User: The target is an XRE family transcriptional regulator from Campylobacterota, or possibly one domain of it, and the binder is an antibody Fv.

Target: MPSKYTDDSLEEFHRRIGLNVKLAREQKGITQLELSNMLGYKSVSVVSKAELCIERKYFGIDHLYQIAKVLDIDICDLIRTD

Starting antibody: VH: QVQLQESGPGLVAPSQSLSITCTVSGFSLTSYAVNWVRQPPGKGLEWLGMILLNGNTFYNSALKSRLSISKDNSKSQVFLKMNSLHTDDTARYYCARAGPYGMVYWGQGTTVTVSS VL: DIVLTQSPASLSASVGETVTITCRASGNIDDQLAWYQQKQGKSPQLLVYYASSLADGVPSRFSGSGSGTQYSLKINSLQPDDFGSYYCQHEYSLPVTFGGGTKLEIK

Backbone model:
């Protein structure tokens, strides 16, 4: 019986969000370093890890708000799974 | 087509200031960052700084006290200013735009000679 | 600041040979490394990004590899058009920096 709210389900949700950010950023022609700096970071570490959910690093709600403003897109496009 | 073209003074005396203009076409400065890179004769590439789409600027640590980057989005122009020139600042100066990965589009560069 | 050390500084090779150029970073750059080619009198051109991904239009005889602080560019079956200078550059943090360059000359 599949669990709707297991760690695996939550991990998949975060992977979808990371991919949505990655694709939106790429479509806008913005590097990970440029996005990182516009979010107030000196290095790519937060963005690069969260785009791929490396080491269980994820974008938080505050990140998604700022990213949507930076990329001039609807925040719902970052969260939508389908 | 994406194009960048640098225009500078050619010859400048030491202790004076350098001003170079990068004129861009085929993209908007409100959507893309622009980088400045220089190359002294016979030497390697040196990153000088960048201006982001939102106007934020970042500079080479060793040069930041002498550098200023600005832009005019409506004229599609990015400006590099360097104060207190030395003969070591003689170089070819490039502007370049990144794609989603790396600096994909480069201008031809403009040569600036700092000499008495 | 992250310092990139390229070696060798210069290299002579014949058409058809395979060469490898290395780039060592003073700190971990998490594959955020690009390679640029610059032919005499021309602007740099992007060859590789993310350590191993080829930029559009770059022949597959070019390949990048490495991780952490150690990276390489390999050029298989050198062609006459491949001679020139090569630079690594990191995109991990600001300021970004270039390696010192490698001049690849025809033997």
């Amino acid at each position: 019986m599949p669990s709707k709210y297991t760690d695996d389900s939550l991990e998949e949700f975060h992977r979808r969000i990371g991919l949505n950010v990655k694709l939106a950023r790429e479509q806008k022609g913005i590097t990970q370093l440029e996005l990182s700096n516009m979010l107030g970071y000196k290095s790519v570490s937060v963005v690069s890890k969260a785009e791929l959910c490396i080491e269980r690093k994820y974008f938080g709600i505050d990140h998604l708000y700022q990213i949507a403003k930076v990329l001039d897109i609807d925040i719902c496009d970052l969260i939508r799974t389908d | 087509q994406v194009q960048l073209q640098e225009s500078g003074p050619g010859l400048v005396a030491p202790s004076q200031s350098l001003s170079i203009t990068c004129t861009v076409s085929g993209f908007s400065l409100t959507s893309y960052a622009v980088n400045w890179v220089r190359q002294p004769p016979g030497k390697g590439l040196e990153w000088l700084g960048m201006i982001l789409l939102n106007g934020n600027t970042f500079y080479n640590s060793a040069l930041k006290s002498r550098l200023s980057i600005s832009k005019d989005n409506s004229k599609s122009q990015v400006f590099l200013k360097m104060n207190s020139l030395h003969t070591d600042d003689t170089a070819r100066y490039y502007c370049a735009r990144a794609g989603p990965y790396g600096m994909v589009y480069w201008g031809q560069g403009t040569t600036v000679t700092v000499s008495s | 600041d992250i310092v990139l050390t390229q070696s060798p500084a210069s290299l002579s090779a014949s058409v058809g040979e395979t060469v490898t150029i290395t780039c060592r970073a003073s700190g971990n750059i998490d594959d955020q490394l690009a390679w640029y080619q610059q032919k005499q009198g021309k602007s740099p051109q992007l060859l590789v990004y993310y350590a191993s991904s080829l930029a559009d239009g770059v022949p597959s005889r070019f390949s990048g590899s490495g991780s952490g602080t150690q990276y390489s560019l390999k050029i298989n079956s050198l062609q006459p058009d491949d001679f020139g200078s090569y630079y690594c550059q990191h995109e991990y943090s600001l300021p970004v920096t270039f390696g010192g360059g490698t001049k690849l000359e025809i033997k």

What is the site like?

Expert: It spans helices and loops, from target Glu26 through Glu34, Asn37 and Met38 to Lys42, Ser43 and Val44. Numbering is sequential along each chain. All structures here are predicted, and every binding outcome is computed from them rather than measured.

User: Heavy Asn54 rests against target Met38. Is the Asn54→Arg mutant a stronger binder than the starting design?

Expert: No, it is predicted to be equivalent, so the start remains the running best. Arginine finds no lasting partner and nearby contacts rearrange, suggesting that this position's contact with Met38 is dispensable.

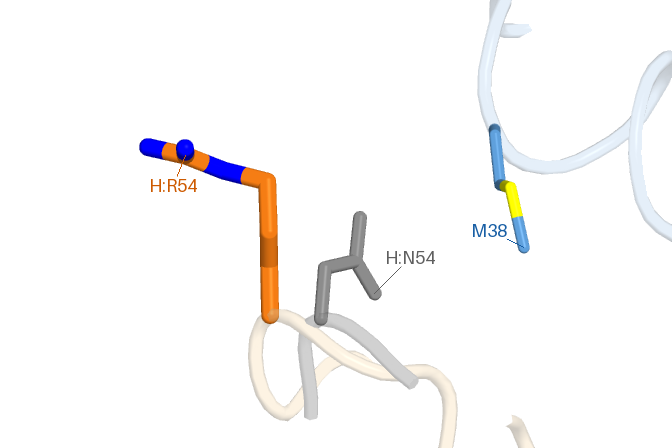
Heavy Asn54→Arg beside target Met38, with the old side chain gray, the new one orange and target residues blue. Each close-up shows one of several predicted models, with close polar atoms joined by dashes; a bond that most other predictions lack is treated as absent in the text.

User: Heavy Gly99 grazes target Gly29, Ile30 and Thr31, while light Ser93 meets target Ser43. Is the effect of heavy Gly99→His with light Ser93→Val positive, negative or null?

Expert: Null, by prediction. Valine adds contact with target Lys42, but histidine holds nothing steadily. The effects may be small or may cancel.

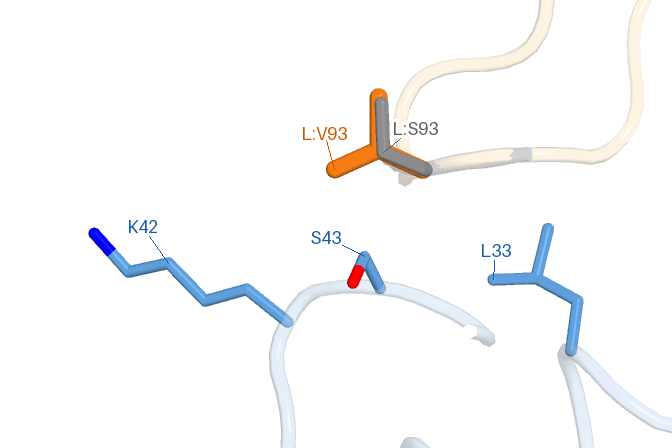
Light Ser93→Val with target Leu33, Lys42 and Ser43.

User: Heavy Pro100 lies against target Glu26 and Gly29. Light Tyr92 covers target Ser43 and Val44, with a backbone hydrogen bond to the latter. How would you describe the impact of heavy Pro100→Thr with light Tyr92→Thr?

Expert: Strongly negative, most likely, and no reliable bound arrangement is predicted. Losing both rings may unsettle the loops, though neither replacement can be blamed individually.

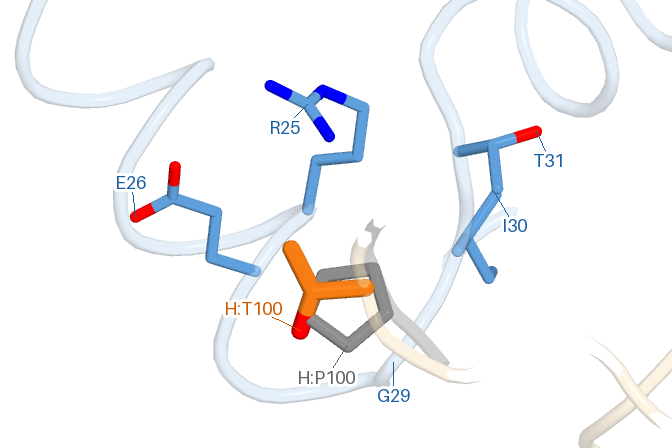
Heavy Pro100→Thr near target Arg25, Glu26 and Gly29.

User: Heavy Pro100 and Tyr101 both touch target Glu26, and the tyrosine hydrogen-bonds to it. Characterise the outcome of Pro100→Glu with Tyr101→Lys.

Expert: Impaired binding is predicted. The glutamate forms a salt bridge with target Arg25 but sits near the like charge of Glu26, and lysine has no stable contact. Repulsion and the missing tyrosine may outweigh the bridge.

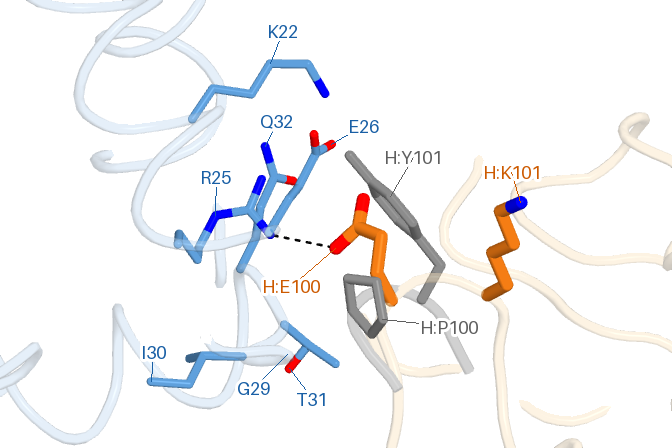
Heavy Pro100→Glu and Tyr101→Lys near target Arg25 and Glu26.

User: Heavy Gly99 skims target Gly29 through Thr31, and heavy Gly102 skims Thr31. Verdict on Gly99→Ser with Gly102→Val?

Expert: Detrimental, as modelled. Both new residues remain marginal to the interface, although heavy Pro100 gains a backbone hydrogen bond to target Arg25. The contacts do not explain the decline; perhaps the loop benefits from glycine's flexibility.

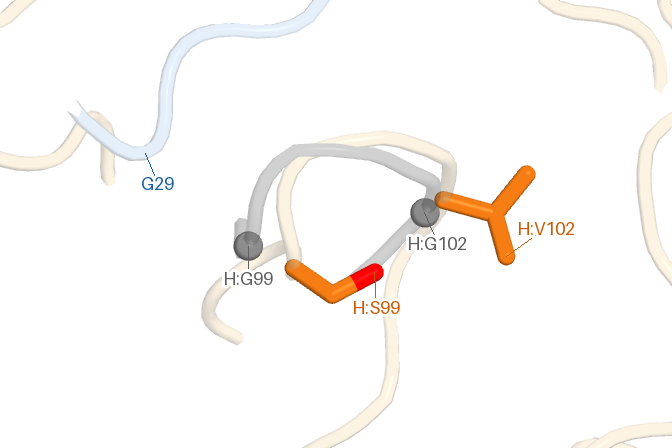
Heavy Gly99→Ser and Gly102→Val with target Gly29.

User: Light Asp31 has no regular target partner. Light Leu94 touches target Leu33 and Asn37 and bonds backbone to backbone with Lys42. Is binding preserved, improved or reduced following Asp31→Asn with Leu94→Pro?

Expert: Improved, by prediction, making this the running best. Proline lacks an amide hydrogen and loses the backbone bond, but nestles against target Leu33, Asn37 and Lys42. Heavy Leu52 shifts from target Glu34 to Asn37. Proline may stiffen the loop usefully, though the asparagine, still out of contact, removes a charge and could contribute.

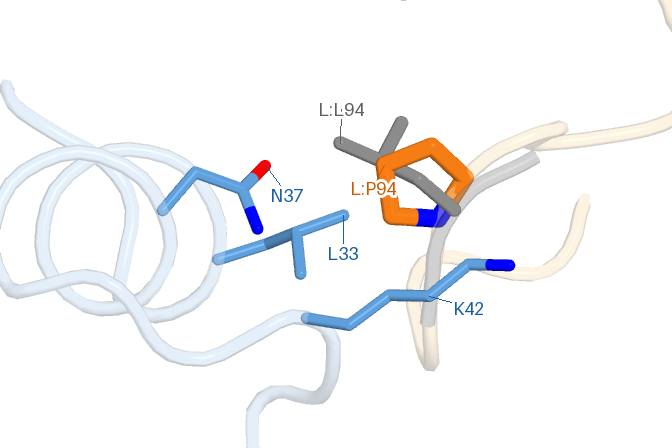
Light Leu94→Pro with target Leu33, Asn37 and Lys42.

User: Heavy Ala33 sits against target Glu34. Is the Ala33→Arg mutant a stronger binder than the running best?

Expert: No, it is predicted to be far weaker, with no dependable placement on the target. Despite the opposite charge of Glu34, there is probably too little room for arginine.

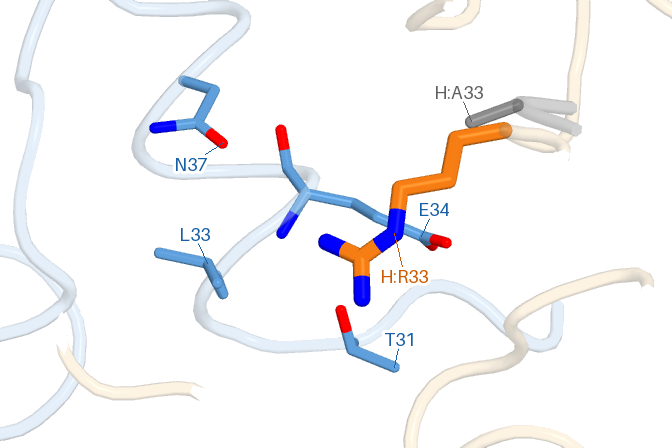
Heavy Ala33→Arg, laid onto the earlier design's pose, near target Thr31, Leu33, Glu34 and Asn37.

User: Heavy Leu53 leans on target Met38. Is the effect of Leu53→Val on affinity positive, negative or null?

Expert: Negative, as computed. Valine trades Met38 for target Ile30 and a backbone hydrogen bond to Glu34, while heavy Tyr32 loses its bond to target Lys28. Leucine's longer reach seems better suited to the nonpolar methionine.

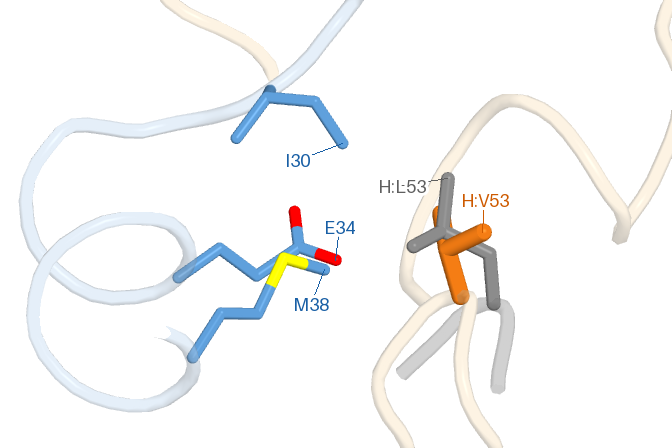
Heavy Leu53→Val, with the old binder laid onto the new pose, near target Ile30, Glu34 and Met38.

User: Light Glu91 only brushes target Leu33 and Val44. Verdict on Glu91→Leu?

Expert: Beneficial, by prediction, and it joins the running best. Leucine brushes the same residues, so new contacts do not account for the gain. Plausibly, it avoids the cost of shielding a charge from water beside nonpolar side chains.

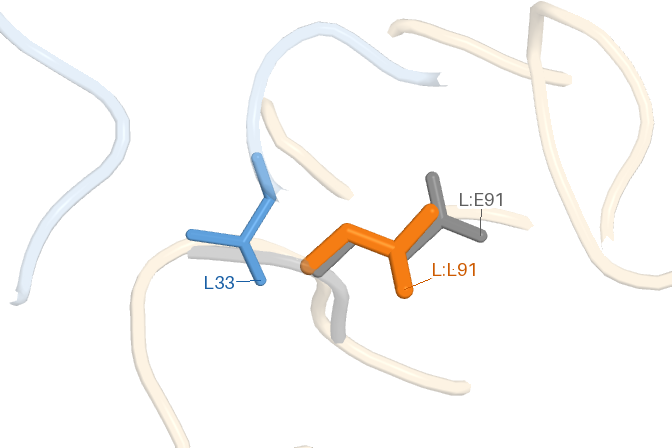
Light Glu91→Leu beside target Leu33.

User: Light Gln32 presses on target Val44. Is binding preserved, improved or reduced following light Gln32→Ser?

Expert: Greatly reduced, as modelled. Serine scarcely reaches Val44, light Pro94 loses target Lys42, and heavy Tyr32 loses target Ile30. Glutamine's length probably helps seat the antibody.

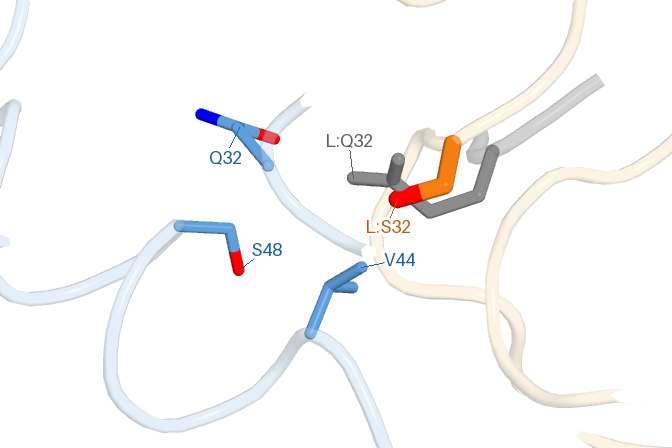
Light Gln32→Ser with target Gln32, Val44 and Ser48.

User: Light Tyr92 still covers target Ser43 and Val44. How would you describe the impact of Tyr92→Ile?

Expert: Strongly negative, the prediction suggests. Isoleucine keeps the packing and backbone bond with Val44 but loses Ser43, and heavy Tyr32 parts from target Lys28 and Ile30. A flat ring may fit this stretch better than a branched side chain.

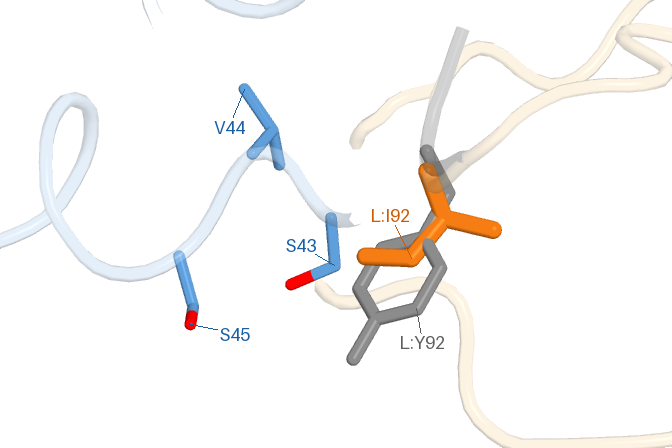
Light Tyr92→Ile with target Ser43, Val44 and Ser45.

User: Heavy Met50 just reaches target Asn37, as heavy Gly102 does target Thr31. Characterise the outcome of Met50→Ser with Gly102→Lys.

Expert: Severely impaired binding is expected, and no convincing complex emerges. Serine might remove support beneath the loops, or lysine might crowd them; this pair cannot distinguish the two.

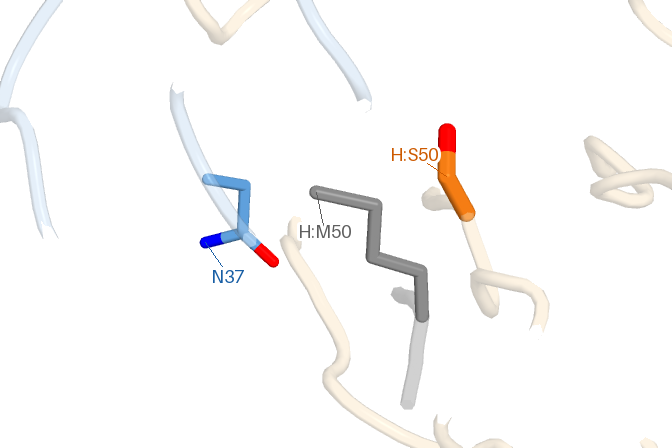
Heavy Met50→Ser beside target Asn37.

User: Heavy Tyr101 lies against target Glu26 and hydrogen-bonds to it. Does Tyr101→Lys alone give a stronger binder than the running best?

Expert: No, a far weaker one is predicted. Lysine forms no lasting contact, and heavy Tyr32 again lets go of target Lys28 and Ile30. A flexible positive charge apparently cannot substitute for a ring that both packs and positions a hydrogen bond.

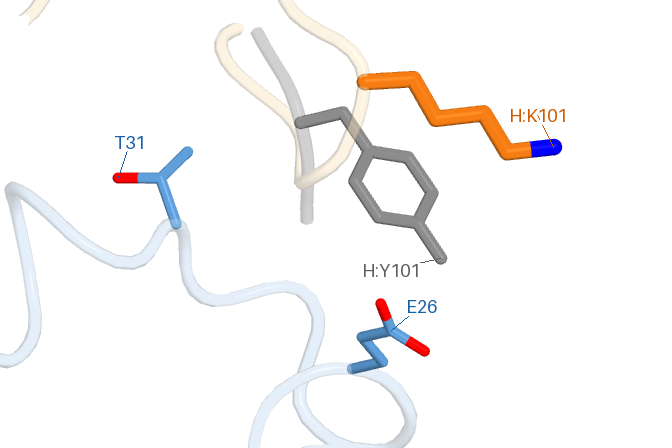
Heavy Tyr101→Lys with target Glu26 and Thr31.

User: Heavy Leu52 spans target Asn37 and Met38. Is the effect of Leu52→Val positive, negative or null?

Expert: Sharply negative, as computed. Valine falls out of steady contact, heavy Asn54 loses target Met38, and light Pro94 loses target Asn37. The shorter side chain probably cannot reach this helix.

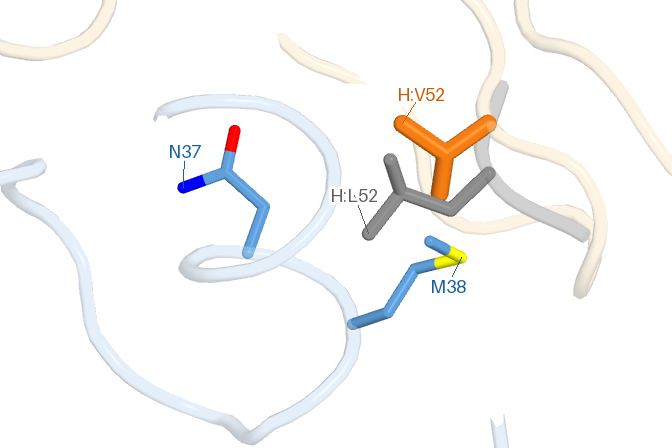
Heavy Leu52→Val with target Asn37 and Met38.

User: With heavy Leu52 on that same pair and heavy Gly102 grazing target Thr31, how would you describe the impact of Leu52→Pro with Gly102→Pro?

Expert: Very negative, most likely, as the prediction yields no trustworthy binding position. Either proline could distort its loop, and leucine's packing is presumably missed too.

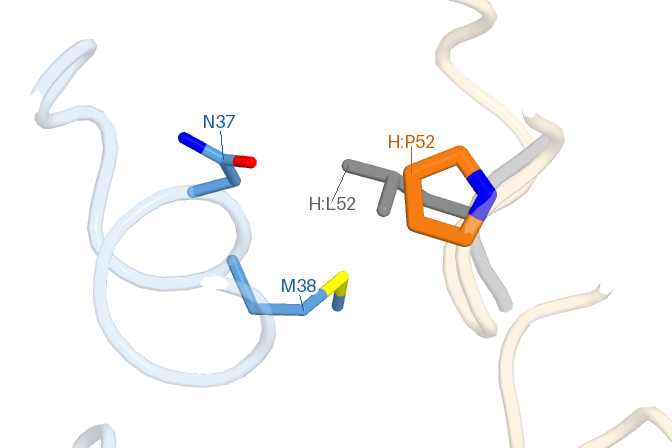
Heavy Leu52→Pro, laid onto the earlier design's pose, with target Asn37 and Met38.

User: Heavy Tyr32 touches target Lys28 and Ile30, hydrogen-bonding to the Lys28 backbone. Heavy Pro100 meets target Glu26 and Gly29, with a backbone bond to Arg25. Characterise the outcome of Tyr32→Ala with Pro100→Asn.

Expert: Impaired binding is predicted. Alanine loses the tyrosine's contacts, while asparagine keeps target Arg25 and Glu26 but loses Gly29. Reduced packing around this turn is a likely cause, though each replacement's share is unknown.

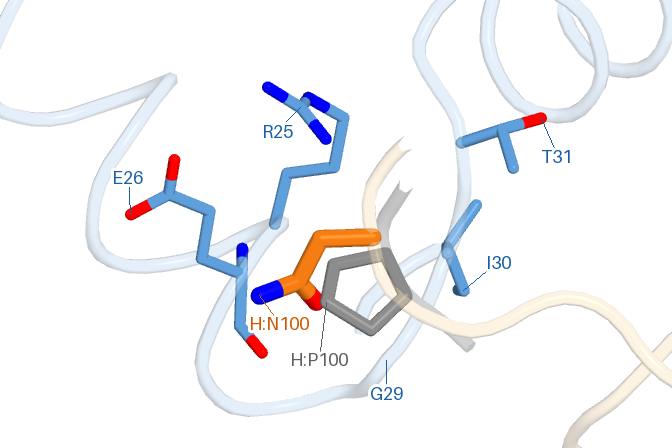
Heavy Pro100→Asn near target Arg25, Glu26 and Gly29.

User: Light Tyr92 rests on target Ser43 and Val44, and light Ser93 on target Lys42 and Ser43. Verdict on Tyr92→Phe with Ser93→Glu?

Expert: Beneficial, as modelled, so this becomes the running best. Those contacts and the backbone bond to Val44 all persist, leaving the gain unexplained. The ring seems sufficient without its hydroxyl, and glutamate may complement the charge of Lys42, although no salt bridge appears.

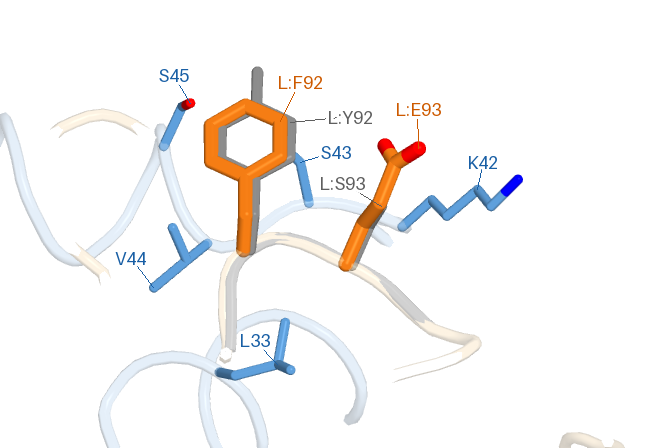
Light Tyr92→Phe and Ser93→Glu near target Lys42, Ser43 and Val44.

User: Heavy Tyr101 holds target Glu26, and light Pro94 touches target Leu33, Asn37 and Lys42. Is binding preserved, improved or reduced following heavy Tyr101→Gly with light Pro94→Leu?

Expert: Greatly reduced, by prediction. Leucine restores the backbone bond to Lys42, but glycine leaves Glu26, and heavy Tyr32 loses target Lys28 and Ile30. The resemblance to heavy Tyr101→Lys points toward the missing tyrosine, though the reversion may also cost something.

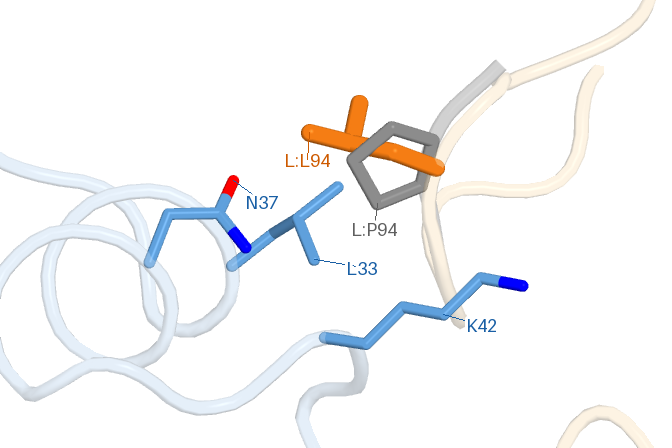
Light Pro94→Leu with target Leu33, Asn37 and Lys42.

User: Which design is best overall?

Expert: The one carrying light Asp31→Asn, Glu91→Leu, Tyr92→Phe, Ser93→Glu and Leu94→Pro, with the heavy chain unchanged. It is predicted to bind far better than the start, through a confidently modelled interface.

Its sequence: VH: QVQLQESGPGLVAPSQSLSITCTVSGFSLTSYAVNWVRQPPGKGLEWLGMILLNGNTFYNSALKSRLSISKDNSKSQVFLKMNSLHTDDTARYYCARAGPYGMVYWGQGTTVTVSS VL: DIVLTQSPASLSASVGETVTITCRASGNIDNQLAWYQQKQGKSPQLLVYYASSLADGVPSRFSGSGSGTQYSLKINSLQPDDFGSYYCQHLFEPPVTFGGGTKLEIK

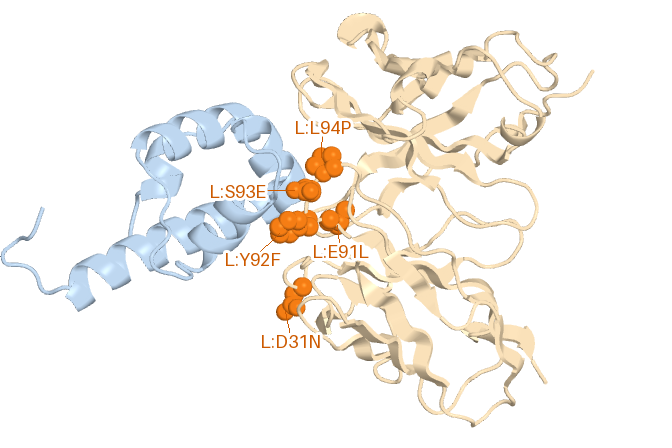
The whole final complex, with the target pale blue, the antibody pale orange and side chains that differ from the start as orange spheres.

User: What does this target want from a binder?

Expert: On the heavy chain, the predictions favor Tyr101 against target Glu26, a small residue at 33 facing target Glu34, and leucines at 52 and 53 long enough to reach the helix bearing target Asn37 and Met38. Heavy Tyr32 and Pro100 cover the stretch from target Arg25 to Ile30, although the evidence for keeping them, and heavy Gly102, comes only from paired replacements.

On the light chain, they favor nonpolar leucine over glutamate at 91, glutamine's reach at 32 toward target Val44, and an aromatic ring at 92 over target Ser43 and Val44. Light Glu93 and Pro94 appear to suit the area around target Lys42, but each arrives alongside another replacement.

The predictions argue against shortening the key leucines or glutamine, removing the contacting aromatic rings, and introducing a long positive side chain merely because a target glutamate lies nearby.